The site poses a mixed chemical problem: a binder must cover a nonpolar patch of helix and loop while accommodating the positively charged arginines along its edge. The target is an SRPBCC family protein from Nocardia, and the binder is a 64-residue helical miniprotein. Every structure and binding effect described here is a computed prediction, not a measurement.

Target sequence: MAFAIQRTIDAPIEVVFDWLAEVTNYARVPGIFRAISTSPGAPDPRGVGLRREVSAAGVLFSEEITEFTPPSRIGYVVRRSKPSLPHRGGTIELRPEGDRTLVVWTIFFQVSTPVIGKAATALGAVALGAGFRLILATAARECRRGVRS

Starting binder: NLFYFFLLMIKYANAVEEFPDAEDDDEDFKELTRSYERALKGGEEDREEFKAILKAFVEKRKAQ

Co-folded model of the target and the binder:
Amino acid sequence: MAFAIQRTIDAPIEVVFDWLAEVTNYARVPGIFRAISTSPGAPDPRGVGLRREVSAAGVLFSEEITEFTPPSRIGYVVRRSKPSLPHRGGTIELRPEGDRTLVVWTIFFQVSTPVIGKAATALGAVALGAGFRLILATAARECRRGVRS
Amino acid sequence: NLFYFFLLMIKYANAVEEFPDAEDDDEDFKELTRSYERALKGGEEDREEFKAILKAFVEKRKAQ
């Protein structure tokens, strides 16, 4: 299953791509307490094969970059999370819109629940979407400042 | 508790989305953000403080 969120960011596509590709930027998102690269990708250190760990609100996500096409696309998988959550990976697609950038983040998740679990699954999906919306909000704020500096 | 963290995060994200033009220099937004992060790391008093600050933030913005 998948859902997508999107945001137009007031910055050129290369600025937005570089922000999203640098995992340490995510540690400045409210509620993300740690975001580090644990093993670089190759040939681009930020690209395919990069492994990273992101700690957010009591969950540790261990992720790996599986697609990397600057300036327009990043794909990743969630290798595991602690505790185990249904988030399996995602894609980030960027398109220029004049001097601005449209970002579309598609999130893949796997859901199988009994009737009581449907409410917990719905909360989990809303929470997951909320987290990614906060990442894009921070990207938008910081990319505006990055353009000026 | 993971359930509680999800609820706090949803409340914060909804406020950010409802008022998307909050500025870097907006002191009310900075206070909301700090209280949210304290609530995620702290106990019941921190969570109650966040809820109160959030309520005041939303009420102030809707009154404009």

All swaps are in the binder. Each variant is made from the running best, initially the starting binder, and compared with it.

## Variant 1: positions 9 and 40

Met9Ile + Leu40Asn changes both main helices. Met9 in helix 1 touches target Ala127, and Leu40 in helix 2 touches target Phe33. The pair sharply reduces predicted affinity, and no reliable bound arrangement emerges. Branching at 9 or polarity at 40 could each disturb nonpolar packing, but their effects cannot be separated.

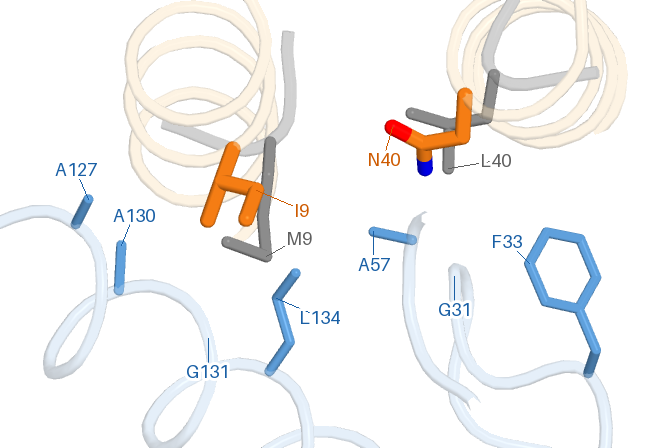
Met9Ile + Leu40Asn near target Phe33, Ala57 and Ala127, with old side chains gray, new ones orange and target residues blue. These views use one predicted model apiece and draw its polar contacts as dashes; the text goes by what most predictions agree on, which may be fewer bonds.

## Variant 2: position 13

Ala13Phe enlarges a small helix 1 residue lying against target Ala130 and Leu134. Predicted affinity goes down. The ring keeps both neighbors and reaches target Arg133, while binder Glu37 picks up target Phe33. However, binder Glu17 loses its salt bridge to Arg133, suggesting that the added bulk crowds out this pairing.

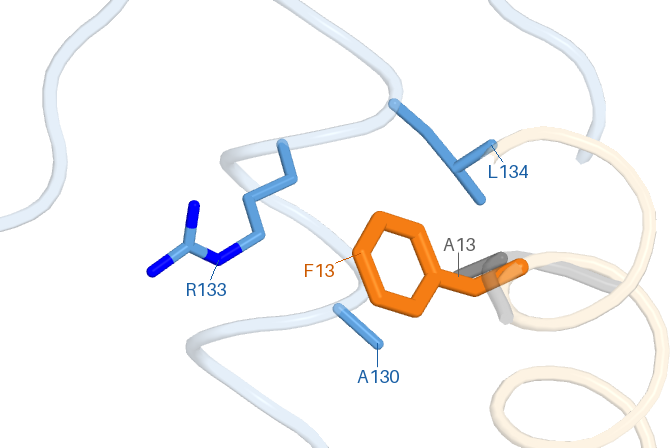
Ala13Phe beside target Ala130, Arg133 and Leu134.

## Variant 3: positions 24 and 41

Asp24Glu + Lys41Glu lengthens a loop acid that salt-bridges target Arg141 and Arg145, and reverses a helix 2 charge beside target Phe33. The binder is expected to show parity with the running best. Glu24 keeps only the Arg145 bridge, and Glu41 still touches Phe33, probably through the aliphatic stem it shares with lysine. Neither swap is kept.

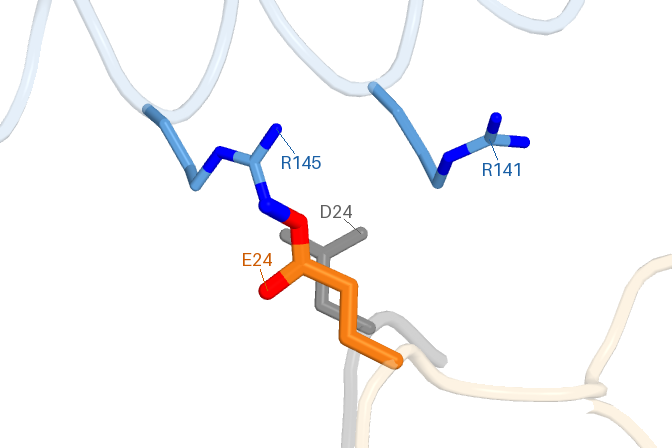
Asp24Glu with target Arg141 and Arg145.

## Variant 4: position 16

Val16Thr replaces a methyl with a hydroxyl where helix 1 meets target Leu134. The computed binding call is a large loss, with no dependable placement of the binder. Since the two side chains have nearly the same shape, the likely cost is burying a polar group against leucine.

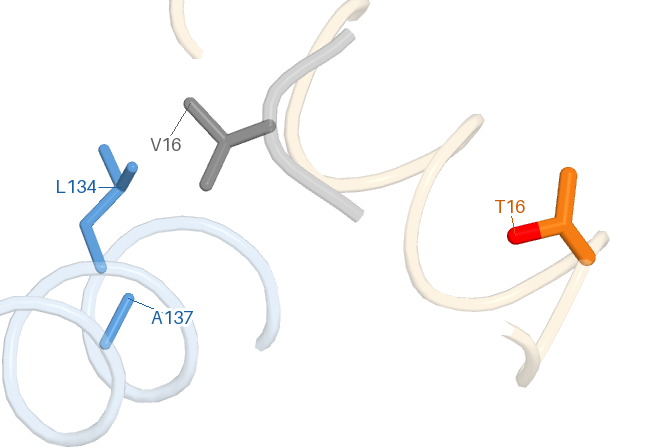
Val16Thr overlaid on the earlier design's pose, near target Leu134 and Ala137.

## Variant 5: position 36

Tyr36Asp puts a short acid in place of the helix 2 ring resting on target Pro30. It is predicted to come out far behind the running best, and the complex becomes uncertain. Aromatic faces stack well on proline, and aspartate probably removes that fit while bringing charge into a nonpolar spot.

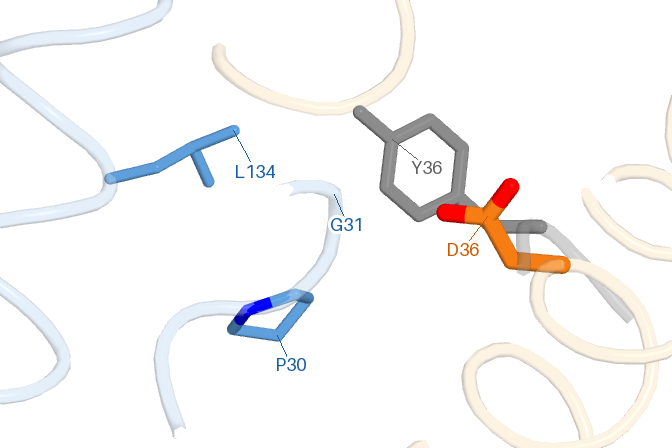
Tyr36Asp overlaid on the earlier design's pose, near target Pro30, Gly31 and Leu134.

## Variant 6: positions 7 and 36

Leu7Thr + Tyr36Leu changes a helix 1 residue that grazes target Leu123, along with the ring on target Pro30. In the model, the binder appears to underperform the running best badly and finds no clear docking position. Leucine may be a poor substitute for a flat ring, though threonine could also weaken helix 1.

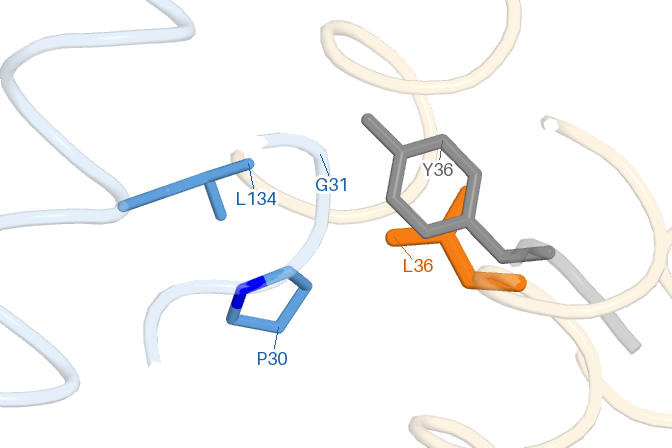
Tyr36Leu near target Pro30, Gly31 and Leu134.

## Variant 7: positions 13 and 17

Ala13Phe + Glu17Asp enlarges the residue facing target Ala130 and Leu134 and shortens the acid paired with target Arg133. The combination greatly reduces predicted affinity, leaving no trustworthy complex. Phe13 is already unfavorable alone, so this says little about Asp17 by itself.

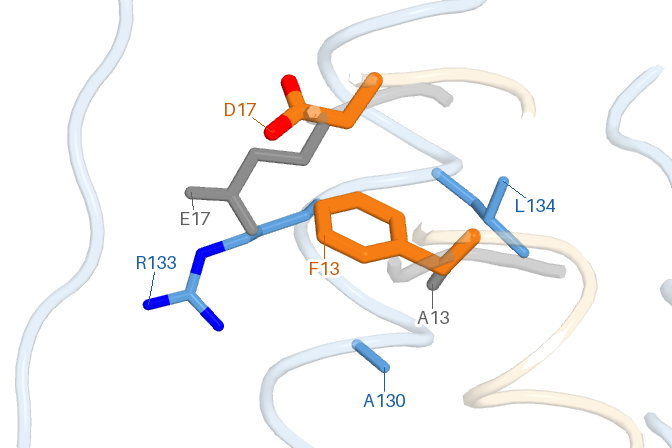
Ala13Phe + Glu17Asp beside target Ala130, Arg133 and Leu134.

## Variant 8: position 24

Asp24Thr removes the loop charge that pairs with target Arg141 and Arg145. Predicted affinity stays about the same, and the swap is not kept. Thr24 makes no lasting contact with the target. The lost bridges apparently contribute little, perhaps because water competes well for charges at the rim.

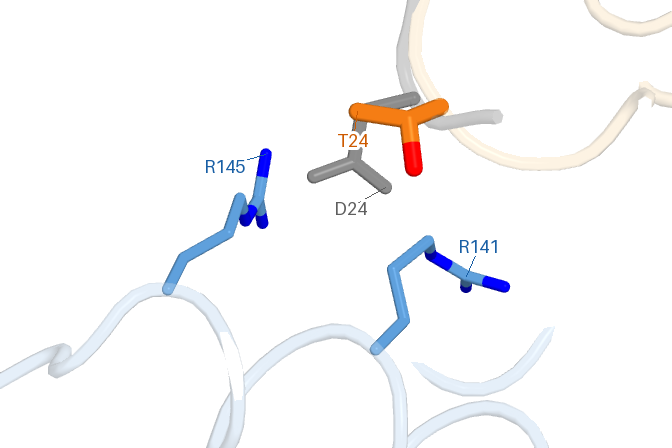
Asp24Thr with target Arg141 and Arg145.

## Variant 9: positions 5 and 40

Phe5Leu + Leu40Ile alters a helix 1 ring lying on target Ala57 and Gly58, and the leucine against target Phe33. The binder is expected to show roughly unchanged affinity. Leu5 only brushes Ala57, Ile40 retains Phe33, and binder Asp24 packs less against target Arg141. The ring at 5 thus seems dispensable, but neither swap is carried forward.

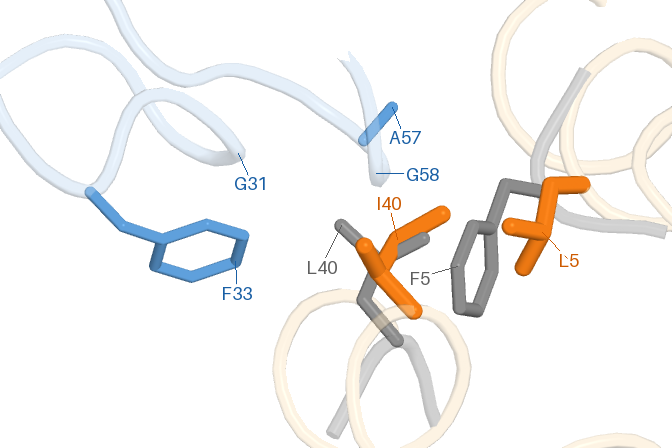
Phe5Leu + Leu40Ile near target Phe33, Ala57 and Gly58.

## Variant 10: positions 17 and 44

Glu17Asp + Glu44Lys shortens the partner of target Arg133 and reverses a helix 3 charge with no steady target contact. The computed call is a gain, making this the running best. Asp17 keeps both the packing and the salt bridge with Arg133, and Lys44 stays off the interface. The contacts do not explain the gain or show which swap supplies it.

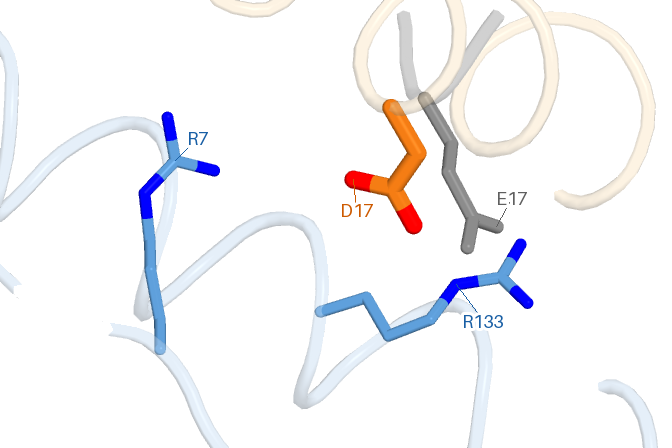
Glu17Asp with target Arg7 and Arg133.

## Variant 11: position 5

Phe5Asn puts a small amide where the ring now touches target Ala57. It is predicted to come out ahead and becomes the running best. Asn5 stays against Ala57 and hydrogen-bonds to its backbone, which neither phenylalanine nor leucine side chains can do. That bond plausibly helps, although other contacts shift too. Binder Leu2, Phe6 and Glu37 gain target Val59, Leu85 and Phe33, respectively, while binder Met9 leaves target Ala127 and binder Asp17 packs less against target Arg133.

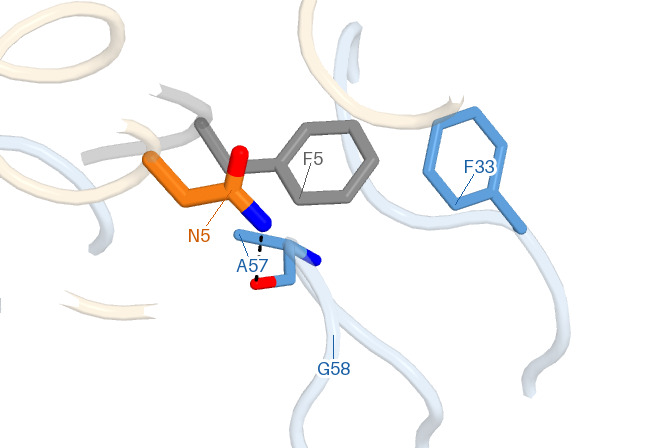
Phe5Asn near target Phe33, Ala57 and Gly58.

## Variant 12: position 12

Tyr12Arg replaces the helix 1 ring spanning target Pro30 and Leu134. In the model, the binder falls far short of the running best, and its placement is unresolved. A flexible, charged side chain probably fits poorly between these nonpolar residues.

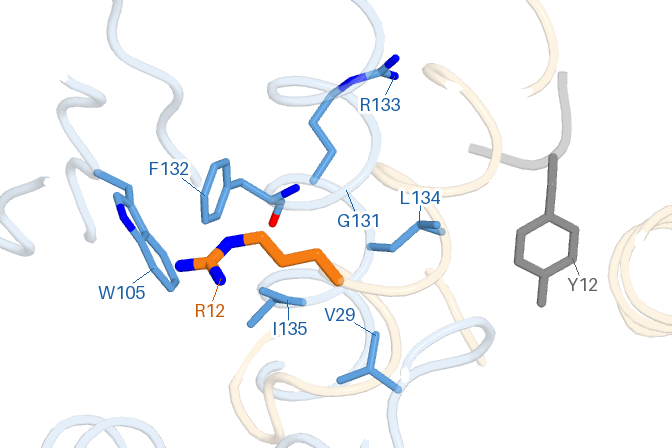
Tyr12Arg overlaid on the earlier design's pose, near target Val29, Arg133 and Leu134.

## Variant 13: positions 12 and 29

Tyr12Ile + Phe29Gln removes the ring between target Pro30 and Leu134, plus a helix 2 ring against target Arg141. The pair strongly reduces predicted affinity and yields no credible bound structure. Isoleucine may not span the gap, but losing Phe29 could matter as well.

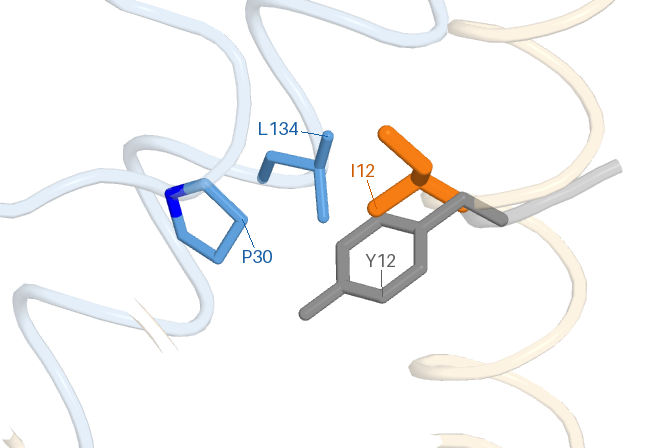
Tyr12Ile with target Pro30 and Leu134.

## Variant 14: positions 2 and 37

In Leu2Lys + Glu37Phe, the old leucine touches target Val59, while the glutamate lies against target Pro30 and Phe33 and hydrogen-bonds to the target Gly31 backbone. Predicted affinity drops steeply, with no settled binding mode. Either a charge beside valine or a ring unable to make that hydrogen bond could be responsible.

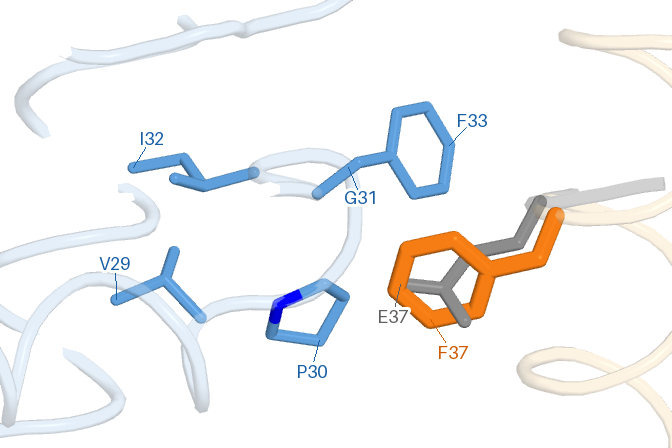
Glu37Phe overlaid on the earlier design's pose, near target Pro30, Gly31 and Phe33.

## Variant 15: position 36

Tyr36Val shrinks the ring now covering target Pro30 and Gly31. The binder is expected to show a loss relative to the running best. Val36 makes no steady target contact. Binder Met9 reaches Gly31, but binder Glu37 loses its hydrogen bond there and binder Leu2 leaves target Val59. Valine appears too short to support this loop.

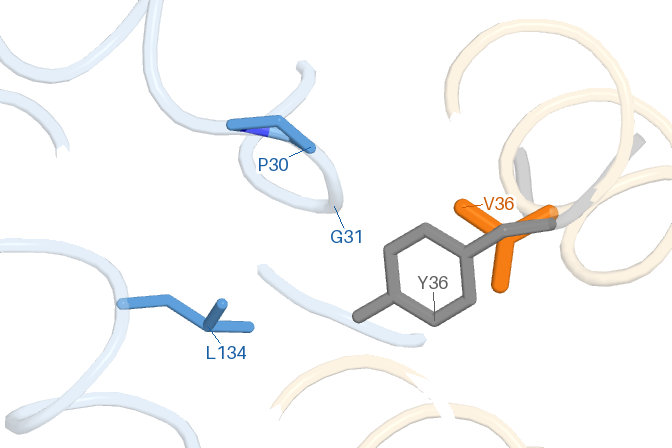
Tyr36Val near target Pro30, Gly31 and Leu134.

## Variant 16: position 36

Tyr36Phe removes only the hydroxyl from the ring over target Pro30 and Gly31. The computed call is no appreciable change, so tyrosine stays. Phe36 preserves both contacts. Taken with the aspartate, leucine and valine variants, this suggests that the ring is what counts.

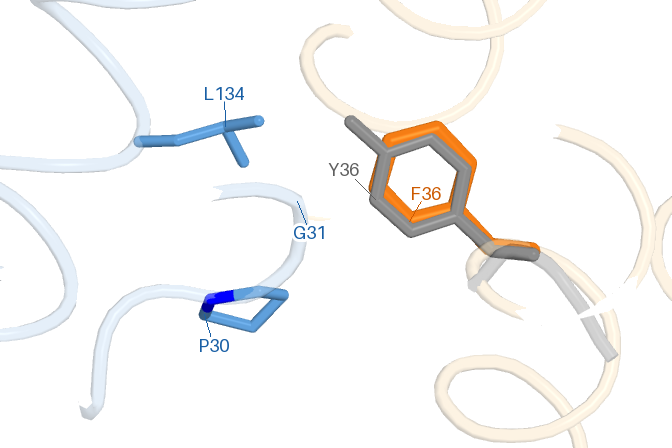
Tyr36Phe near target Pro30, Gly31 and Leu134.

## Variant 17: position 12

Tyr12Phe makes the same deletion between target Pro30 and Leu134. It is predicted to come out level with the running best and is not kept. Phe12 touches both residues, so this hydroxyl also seems unnecessary.

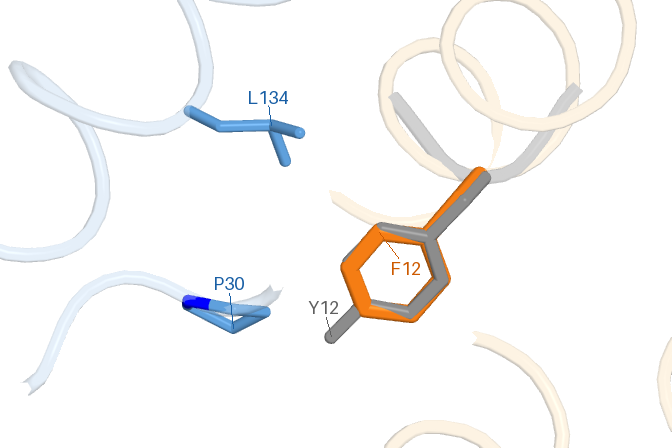
Tyr12Phe with target Pro30 and Leu134.

## Variant 18: positions 33 and 38

Thr33Ser + Arg38Lys trims a helix 2 residue touching target Pro30 and exchanges a base with no steady target contact. In the model, the binder appears to outbind the running best, and it takes over that role. Ser33 still touches Pro30, and Lys38 stays clear of the target. Elsewhere, binder Asp17 gains a salt bridge to target Arg7, and the binder Pro20 backbone hydrogen-bonds to target Arg144, although binder Asp24 approaches the like-charged target Glu142. A subtle reseating may explain the gain, but neither swap can be credited alone.

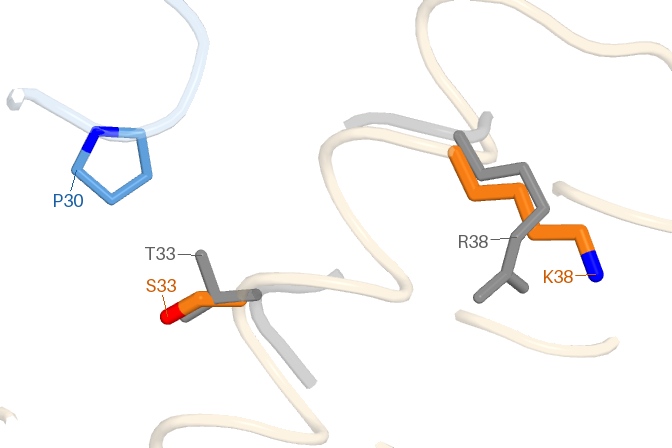
Thr33Ser + Arg38Lys, with target Pro30.

## Variant 19: positions 12 and 36

Tyr12Met + Tyr36Phe changes both rings around target Pro30, the first also touching target Leu134 and the second target Gly31. The pair reduces predicted affinity and is dropped. Met12 keeps its neighbors, Phe36 adds Leu134, and binder Ala13 reaches target Arg133. Because Tyr36Phe alone is neutral in an earlier background, methionine is the likelier cause, perhaps lacking a ring's rigid, flat face.

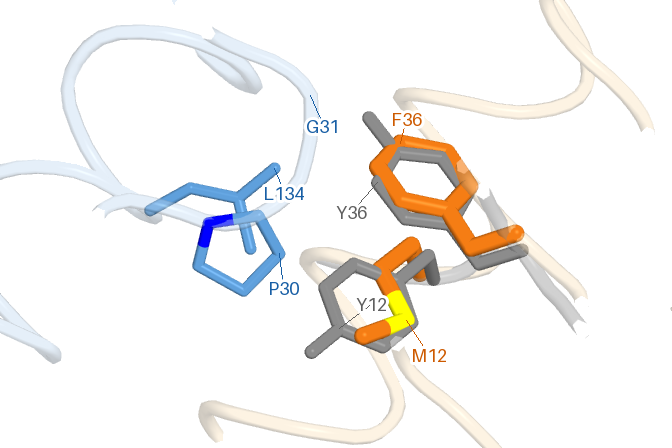
Tyr12Met + Tyr36Phe near target Pro30, Gly31 and Leu134.

## What the target wants

The overall best is variant 18, carrying Phe5Asn + Glu17Asp + Thr33Ser + Arg38Lys + Glu44Lys. It is predicted to bind far better than the starting binder, with a confidently modelled interface.

Final binder: NLFYNFLLMIKYANAVDEFPDAEDDDEDFKELSRSYEKALKGGKEDREEFKAILKAFVEKRKAQ

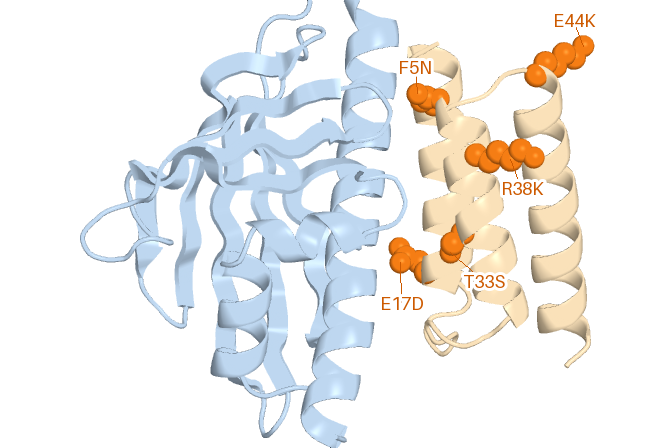
The final complex, with the target pale blue, the binder pale orange and side chains that differ from the start as orange spheres.

The predictions favor a nonpolar center, with aromatic rings at binder positions 12 and 36 around target Pro30, either tyrosine or phenylalanine when swapped singly. Facing target Leu134, they favor a small residue at 13 and a nonpolar one at 16. Binder Phe3, Phe6 and Ile10 cover the target helix from Leu123 to Ala127, though they are never varied.

Around that center, the predictions favor polar groups with specific partners: binder Asn5 at the target Ala57 backbone, and an acid at 17 near target Arg133 and Arg7. Binder Glu37 at the target Gly31 backbone and a nonpolar residue at 40 beside target Phe33 look worth keeping, on evidence from paired swaps only. The acid at 24 seems optional despite its salt bridges. The changes to avoid are bulk at 13, a polar group at 16, and charged or nonaromatic replacements at 12 and 36.